# Tuning a minibinder against a bacterial primase/polymerase domain

The binder covers a helical stretch of the target and the loops beside it, a surface where hydrophobic side chains lie among charged ones. The target is a bacterial DNA primase/polymerase bifunctional N-terminal domain-containing protein, and the binder has 64 residues. All structures and binding outcomes here come from a model, and none has been measured.

Target sequence: MENIKVLEQLYRYIAHGYSLFPVHSVKDSKCTCANKDCKSIGKHSKTYNGLMNATNNIKTIKEMSNLWIDSNIGIATGRVSGIVVLDVDPRDDGDELLRVLTAQYQDLPRTVTALSGGGGLHYYFKYPESGIMSRNAFRSGLDFKSDDDWIIAPQSIHKSGQTYKWQEGFSPSDIPLALLPEWLHNLITS

Starting binder: VSEKKKETLRDDIELLRELIATGEARLASDDPAVRAAFRSSPLSAAFLEEIKIKLERFERELRQ

Here is the predicted structure of the unmutated complex.
């Protein structure tokens, strides 16, 4: 029963063109990696080349189904999944810096949006045909995730015990991905 | 403070300074329509004061 629910969620992501890899999860506020000093609780690959071996192949997912039990879900960002993600962390002022950016430039368009388990937001956009690089901490609390990077996906578990969730009405099945705003594209590449 | 953190703070500071300068120029405009449009925008006087406080904090962090 639980295995069927996990596989169904993975298949939905694959249907949207996302390439996935298994990530350690959280049990009793501890990482499933079993390292008591883990610095990346619920946020690092279960497998050696996880991100590099992210897959959108249903057959591969089925063959590895036991690996996905009690796993968090990683989506490889960039060209491989056709998405880029603006990762907003309010603990590092990311929500305030985003307010400043949108006041200076323009509001973000409506798009696929996830609520992080830590109280943040993940905004998904189409990967631009020209390509774009990832840029970590391009402003305080703001990461831009594209090629060679990844984002943790709903229904993953945060170290706080909260679940990553699609914002109601803003899941990949509810709303199309917006184009990356030109001002944001220019900011990342400047 | 790491060099990466300092780089991020410099980018933050540049952004905050630019927004403050824009808002203050609009408040000081000789054109009453420009001043009225600013007062109805998200760049309110209260928001500018929040931004100035944030700028001071970031400038202090950069010096550490």
């Amino acid at each position: 029963m639980e295995n069927i629910k996990v596989l169904e969620q993975l298949y939905r992501y694959i249907a949207h063109g996302y390439s996935l890899f298994p990530v350690h999860s959280v049990k009793d506020s501890k990482c499933t990696c079993a390292n008591k000093d883990c610095k990346s609780i619920g946020k690092h690959s279960k497998t050696y080349n996880g991100l590099m071996n992210a897959t959108n192949n249903i057959k591969t997912i089925k063959e590895m189904s036991n690996l996905w039990i009690d796993s968090n879900i990683g989506i490889a960002t960039g060209r491989v999944s056709g998405i880029v993600v603006l990762d907003v962390d309010p603990r590092d002022d990311g929500d305030e810096l985003l307010r400043v950016l949108t006041a200076q430039y323009q509001d973000l368009p409506r798009t696929v949006t996830a609520l992080s388990g830590g109280g943040g937001l993940h905004y998904y956009f189409k990967y631009p045909e020209s390509g774009i690089m990832s840029r970590n901490a391009f402003r305080s609390g703001l990461d831009f995730k594209s090629d060679d990077d990844w984002i943790i996906a709903p229904q993953s578990i945060h170290k706080s015990g909260q679940t990553y969730k699609w914002q109601e009405g803003f899941s990949p099945s509810d709303i199309p991905l917006a184009l990356l705003p030109e001002w944001l594209h220019n900011l990342i590449t400047s | 403070v790491s060099e990466k953190k300092k780089e991020t703070l410099r980018d933050d500071i540049e952004l905050l300074r630019e927004l403050i300068a824009t808002g203050e120029a609009r408040l000081a405009s000789d054109d009453p329509a420009v001043r009225a449009a600013f007062r109805s925008s998200p760049l309110s006087a209260a928001f500018l004061e929040e931004i100035k406080i944030k700028l001071e904090r970031f400038e202090r962090e950069l010096r550490q």

The binder's helix 1 runs from the target's R135–S140 loop across V100, L101 and Q104. Its helix 3 faces the target's D93, E96, L97, R99, V100 and A103. Each design changes the template, meaning the best binder so far, and is compared with it.

## Helix 1 across the target surface

Variant E18Y has a far lower predicted affinity than the template. The binder's E18 rests against the target's Q104, and with tyrosine the model cannot place the binder reliably. A bulky ring may fit poorly at this polar edge, though no contacts are available to confirm it.

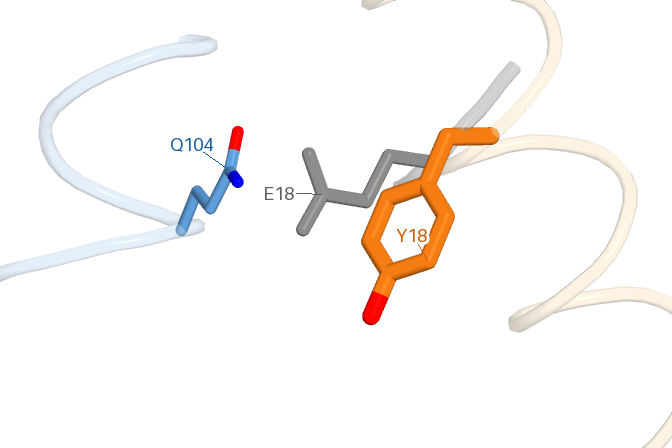
E18Y beside the target's Q104, with the old side chain gray, the new one orange and target residues blue. Only one of the repeated predictions is pictured each time, with dashes for its possible hydrogen bonds; the discussion ignores those that don't recur across predictions.

Due to D12I+L15V, the predicted interaction is severely undermined. The binder's D12 hydrogen-bonds to the side chain and backbone of the target's S140, while L15 covers the target's V100, L101 and Q104. No dependable complex emerges. Isoleucine cannot make those bonds and valine has less reach, so either could be responsible.

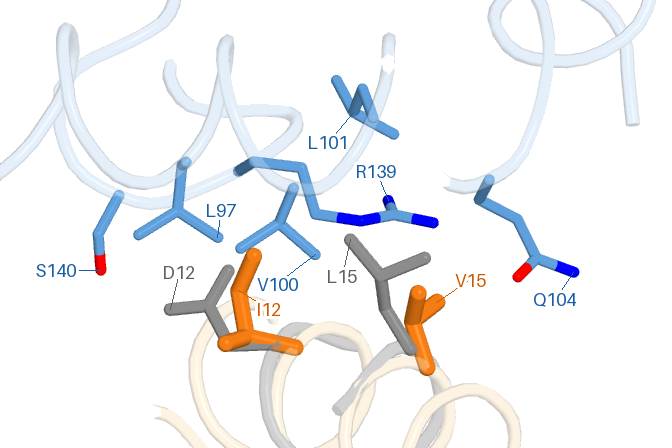
D12I+L15V laid onto the template's pose, with target residues including V100, L101, R139 and S140.

After D11R+L15F, the binder is predicted to bind tighter. Position 11 gives up a salt bridge to the target's R135 and hydrogen-bonds instead to the backbone of A137 and F138, despite the nearby positive charges of R135 and R139. The binder's F15 lays a larger hydrophobic face over the target's V100 and L101.

Elsewhere, the binder's P42 and L43 reach the target's A103, and L43 also meets Q104, while the binder's K4, D12 and L16 each lose a contact. Neither change can take the credit alone, and both enter the template.

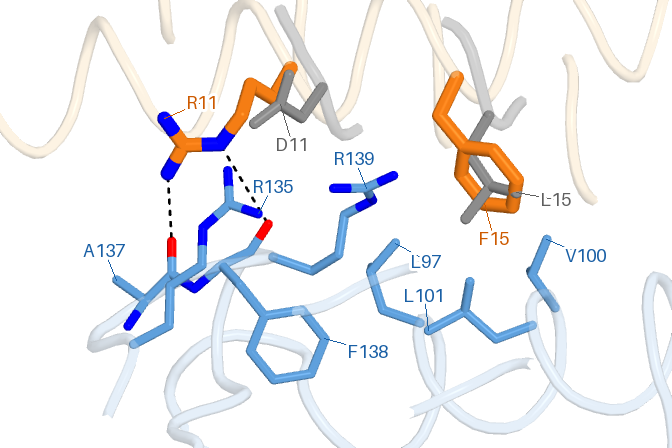
D11R+L15F, with target residues including V100, L101, R135, A137, F138 and R139.

## Helices 1 and 3 side by side

The thing to know about L16F+K54L is that it greatly weakens the predicted interaction. In the template, L16 only grazes the target's V100, and K54 forms salt bridges with the target's D93 and E96. The variant sits differently, with F16 brushing the target's R12 and L54 against the target's E8. This design cannot tell us which change displaces it.

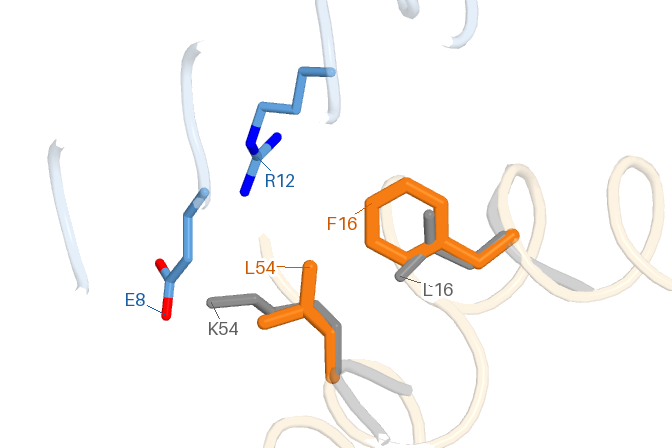
L16F+K54L near the target's E8 and R12, with the old binder laid onto the new pose.

Variant F15P+F58Y falls far below the template in predicted affinity. The binder's F15 covers the target's V100 and L101, and F58 lies against D93 and L97; the variant finds no convincing placement. Proline removes an aromatic ring and tends to break helices, making it a natural suspect, but the added hydroxyl at 58 may also contribute.

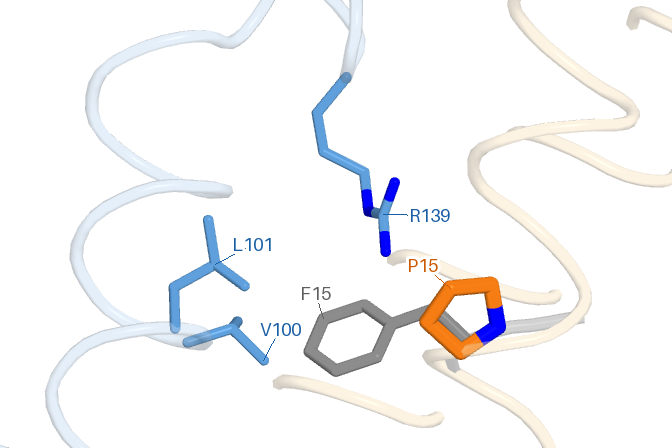
F15P laid onto the template's pose, with the target's V100, L101 and R139.

With F47Q, the modelled interaction is undermined. The binder's F47 lies across the target's R99, V100 and A103, whereas glutamine keeps no lasting contact. The binder's P42 also loses the target's A103, and L43 loses Q104. This patch appears to favor a broad nonpolar side chain.

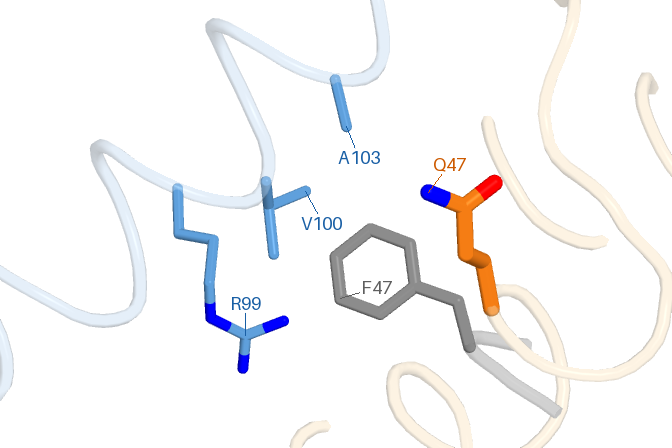
F47Q beside the target's R99, V100 and A103.

After F47Y, the binder is expected to bind more loosely. Tyrosine keeps the target's R99 and V100 and adds a hydrogen bond to the V100 backbone, but loses A103. Together with the glutamine result, this suggests that nonpolar coverage is worth more here than a polar group, even one that finds a partner.

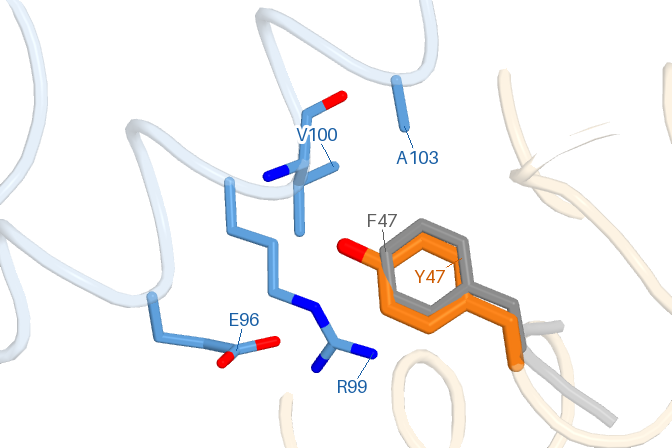
F47Y with the target's E96, R99, V100 and A103.

R11Y is predicted to weaken the interaction sharply, and the binder's position becomes uncertain. Tyrosine removes the like-charge pairing with the target's R135 and R139, but also the group that bonds to the backbone of A137 and F138. Those bonds plausibly outweigh the repulsion, or the rigid ring may simply not fit.

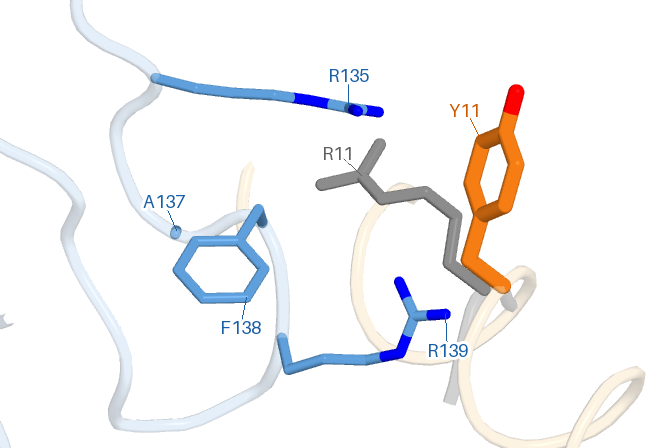
R11Y laid onto the template's pose, with the target's R135, A137, F138 and R139.

Variant K54L has a higher predicted affinity than the template. Leucine gives up the salt bridges to the target's D93 and E96, yet nestles against both and reaches L97. Exposed salt bridges often contribute little, so nonpolar contact may be the better trade.

The binder's K5 and D12 also gain salt bridges to the target's D92 and R139 respectively, while T8 and R11 each lose a contact with A137. K54L joins the template. Its result alone points to L16F, or the combination, as the trouble in the earlier pair.

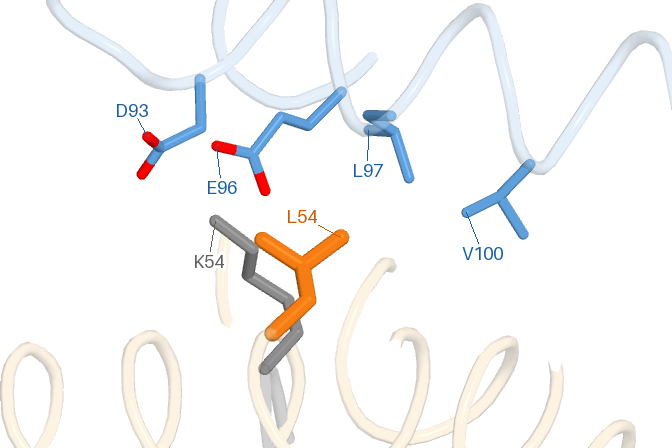
K54L with the target's D93, E96, L97 and V100.

Due to T8W+F58Y, the expected interaction is heavily undermined, with no trustworthy arrangement of the two proteins. The binder's small T8 fits against the target's R139 and S140 and hydrogen-bonds to the A137 backbone, so tryptophan may crowd the loop. F58, here touching the target's D93 and S140, has now become tyrosine in two unfavorable pairs, but its own effect is unresolved.

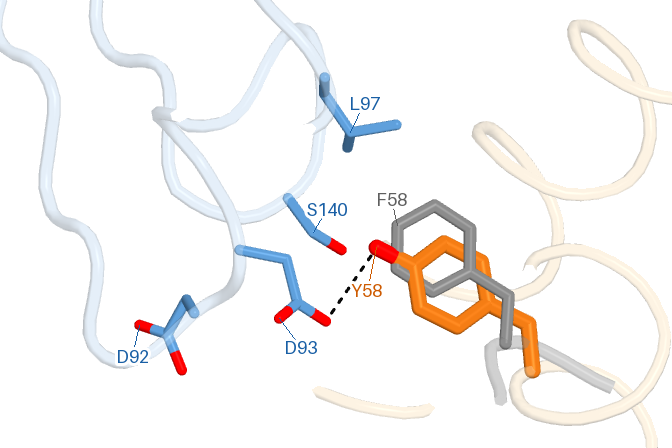
F58Y with the target's D92, D93, L97 and S140.

## Helix 1 between the target's S140 and Q104

After D12V, the binder is predicted to bind far more loosely. The template's D12 hydrogen-bonds to the target's S140 and forms a salt bridge with R139. Valine's side chain can do neither, which may explain why the model settles on no clear complex.

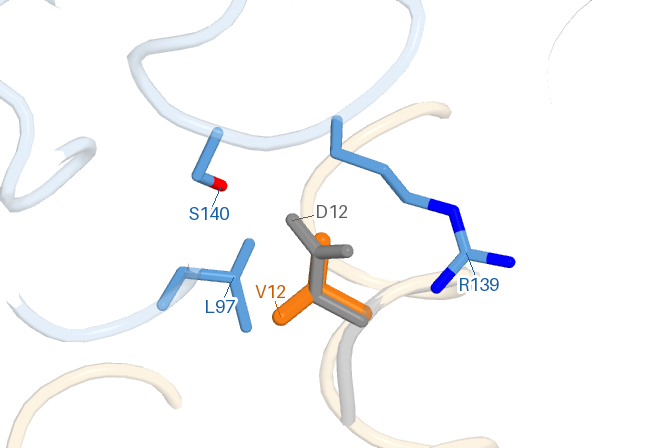
D12V laid onto the template's pose, with the target's L97, R139 and S140.

D12S also greatly weakens the predicted interaction. Serine keeps the hydrogen bonds to the target's S140, and the binder's T8 and R11 regain their A137 contacts. However, position 12 loses both its salt bridge and its packing with the target's R139, and R11 no longer lies against R139 either. Hydrogen bonding alone seems insufficient without aspartate's charge or reach.

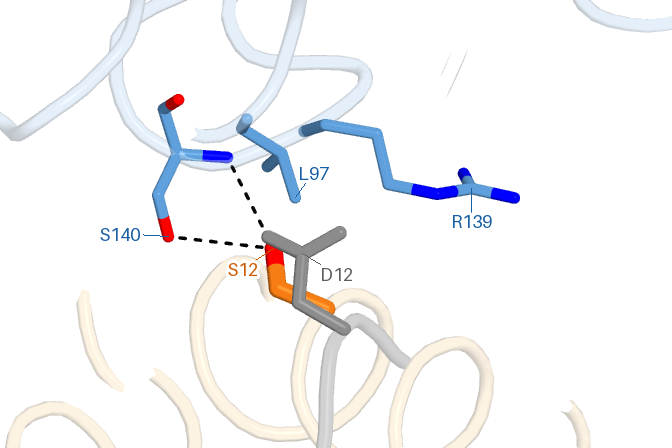
D12S with the target's L97, R139 and S140.

Variant L16H has a much lower predicted affinity than the template, and its placement is unreliable. The binder's L16 only skims the target's L97 and V100, so lost contacts hardly explain the drop. As may be true of phenylalanine here, a ring could disturb how the binder's helices fit together.

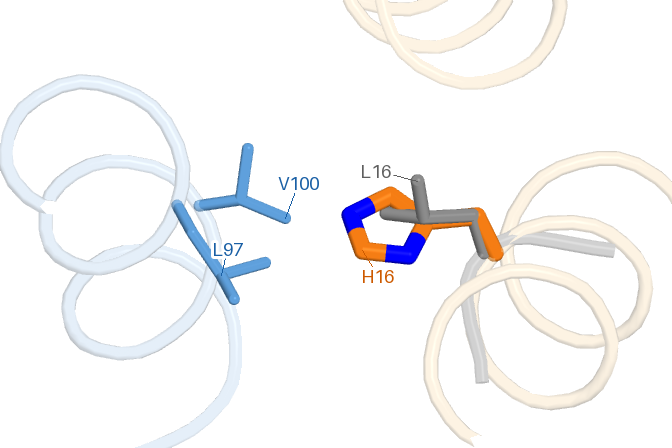
L16H laid onto the template's pose, with the target's L97 and V100.

With F15R, the modelled interaction is severely undermined. In this template, F15 spans the target's L97, V100, L101 and Q104. Arginine would bring a charge onto that mostly hydrophobic patch, a plausible reason why no well-defined complex appears.

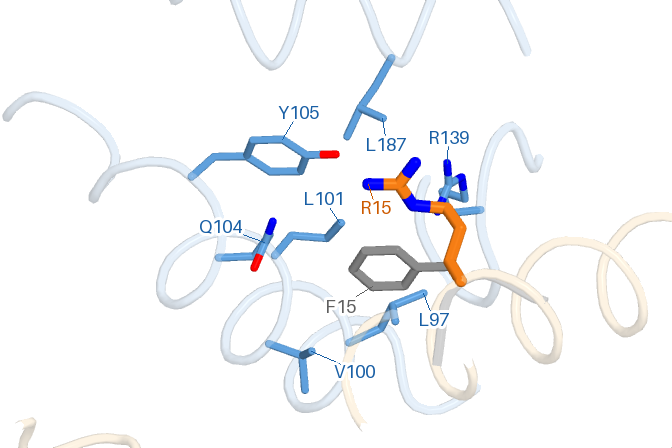
F15R laid onto the template's pose, with target residues including L97, V100, L101 and Q104.

After D12N, the binder is expected to bind much more loosely, again without a secure placement. Asparagine is about the size of aspartate and can hydrogen-bond, but it is neutral. Alongside valine and serine, it suggests that the carboxylate itself suits the target's R139 and S140.

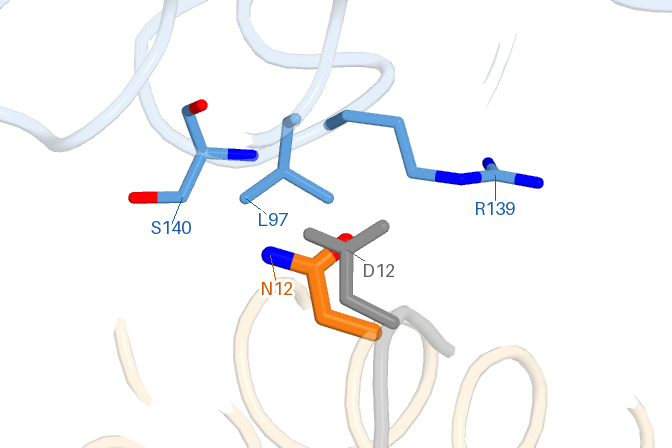
D12N with the target's L97, R139 and S140.

The thing to know about L19V is that it strengthens the predicted interaction. The template's L19 touches only the target's Q104, while the shorter valine meets V100 as well, perhaps by letting the helix settle closer. The binder's L16 gains firmer contact with V100, and T8 and R11 recover their A137 contacts.

R11 stops resting on the target's R139, and the salt bridges from K5 and D12 disappear, so aspartate's value probably goes beyond that one ion pair. L19V is carried forward.

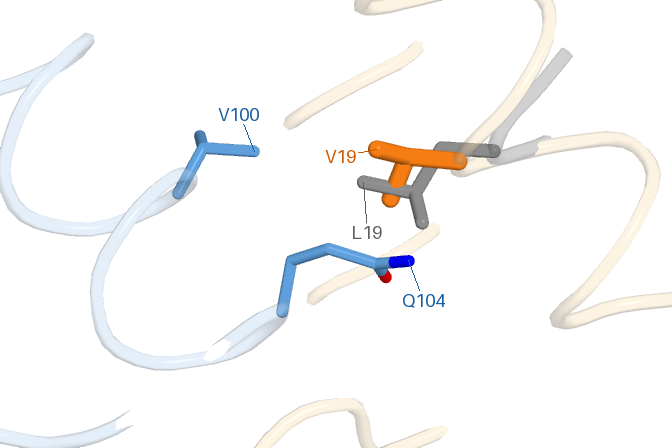
L19V with the target's V100 and Q104.

## The whole interface

The best design is D11R+L15F+L19V+K54L, predicted to bind far more tightly than the starting binder, with a confidently modelled interface. Its L54 shows no steady target contact in this structure, so the benefit of that change may be partly indirect.

Final binder: VSEKKKETLRRDIEFLREVIATGEARLASDDPAVRAAFRSSPLSAAFLEEIKILLERFERELRQ

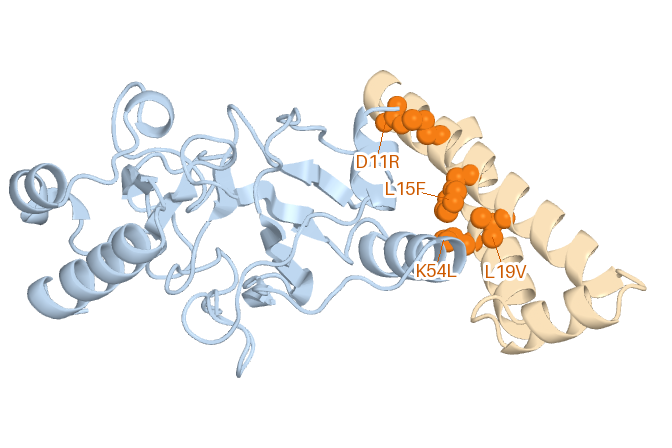
The final complex, with the target pale blue, the binder pale orange and side chains that differ from the start as orange spheres.

## What this target wants

The predictions favor nonpolar cover around the target's V100: phenylalanine at binder positions 15 and 47, leucine at 16 and a compact valine at 19. Leucine is preferred to lysine at 54. The binder's F58 rests on the target's L97, while its E50 and R57 pair with the target's R99 and D93, though none of these three is tested alone.

At the target's A137–S140 loop, the predictions favor specific polar groups. Aspartate at binder position 12 outperforms every replacement tried, and T8 and R11 supply hydrogen bonds to the loop's backbone.

They disfavor neutral replacements at 12, a charge at 15, polar groups at 47, histidine at 16 and tyrosine at 11 or 18. T8W, F15P, L15V, L16F and F58Y also call for caution, although each appears only in a pair.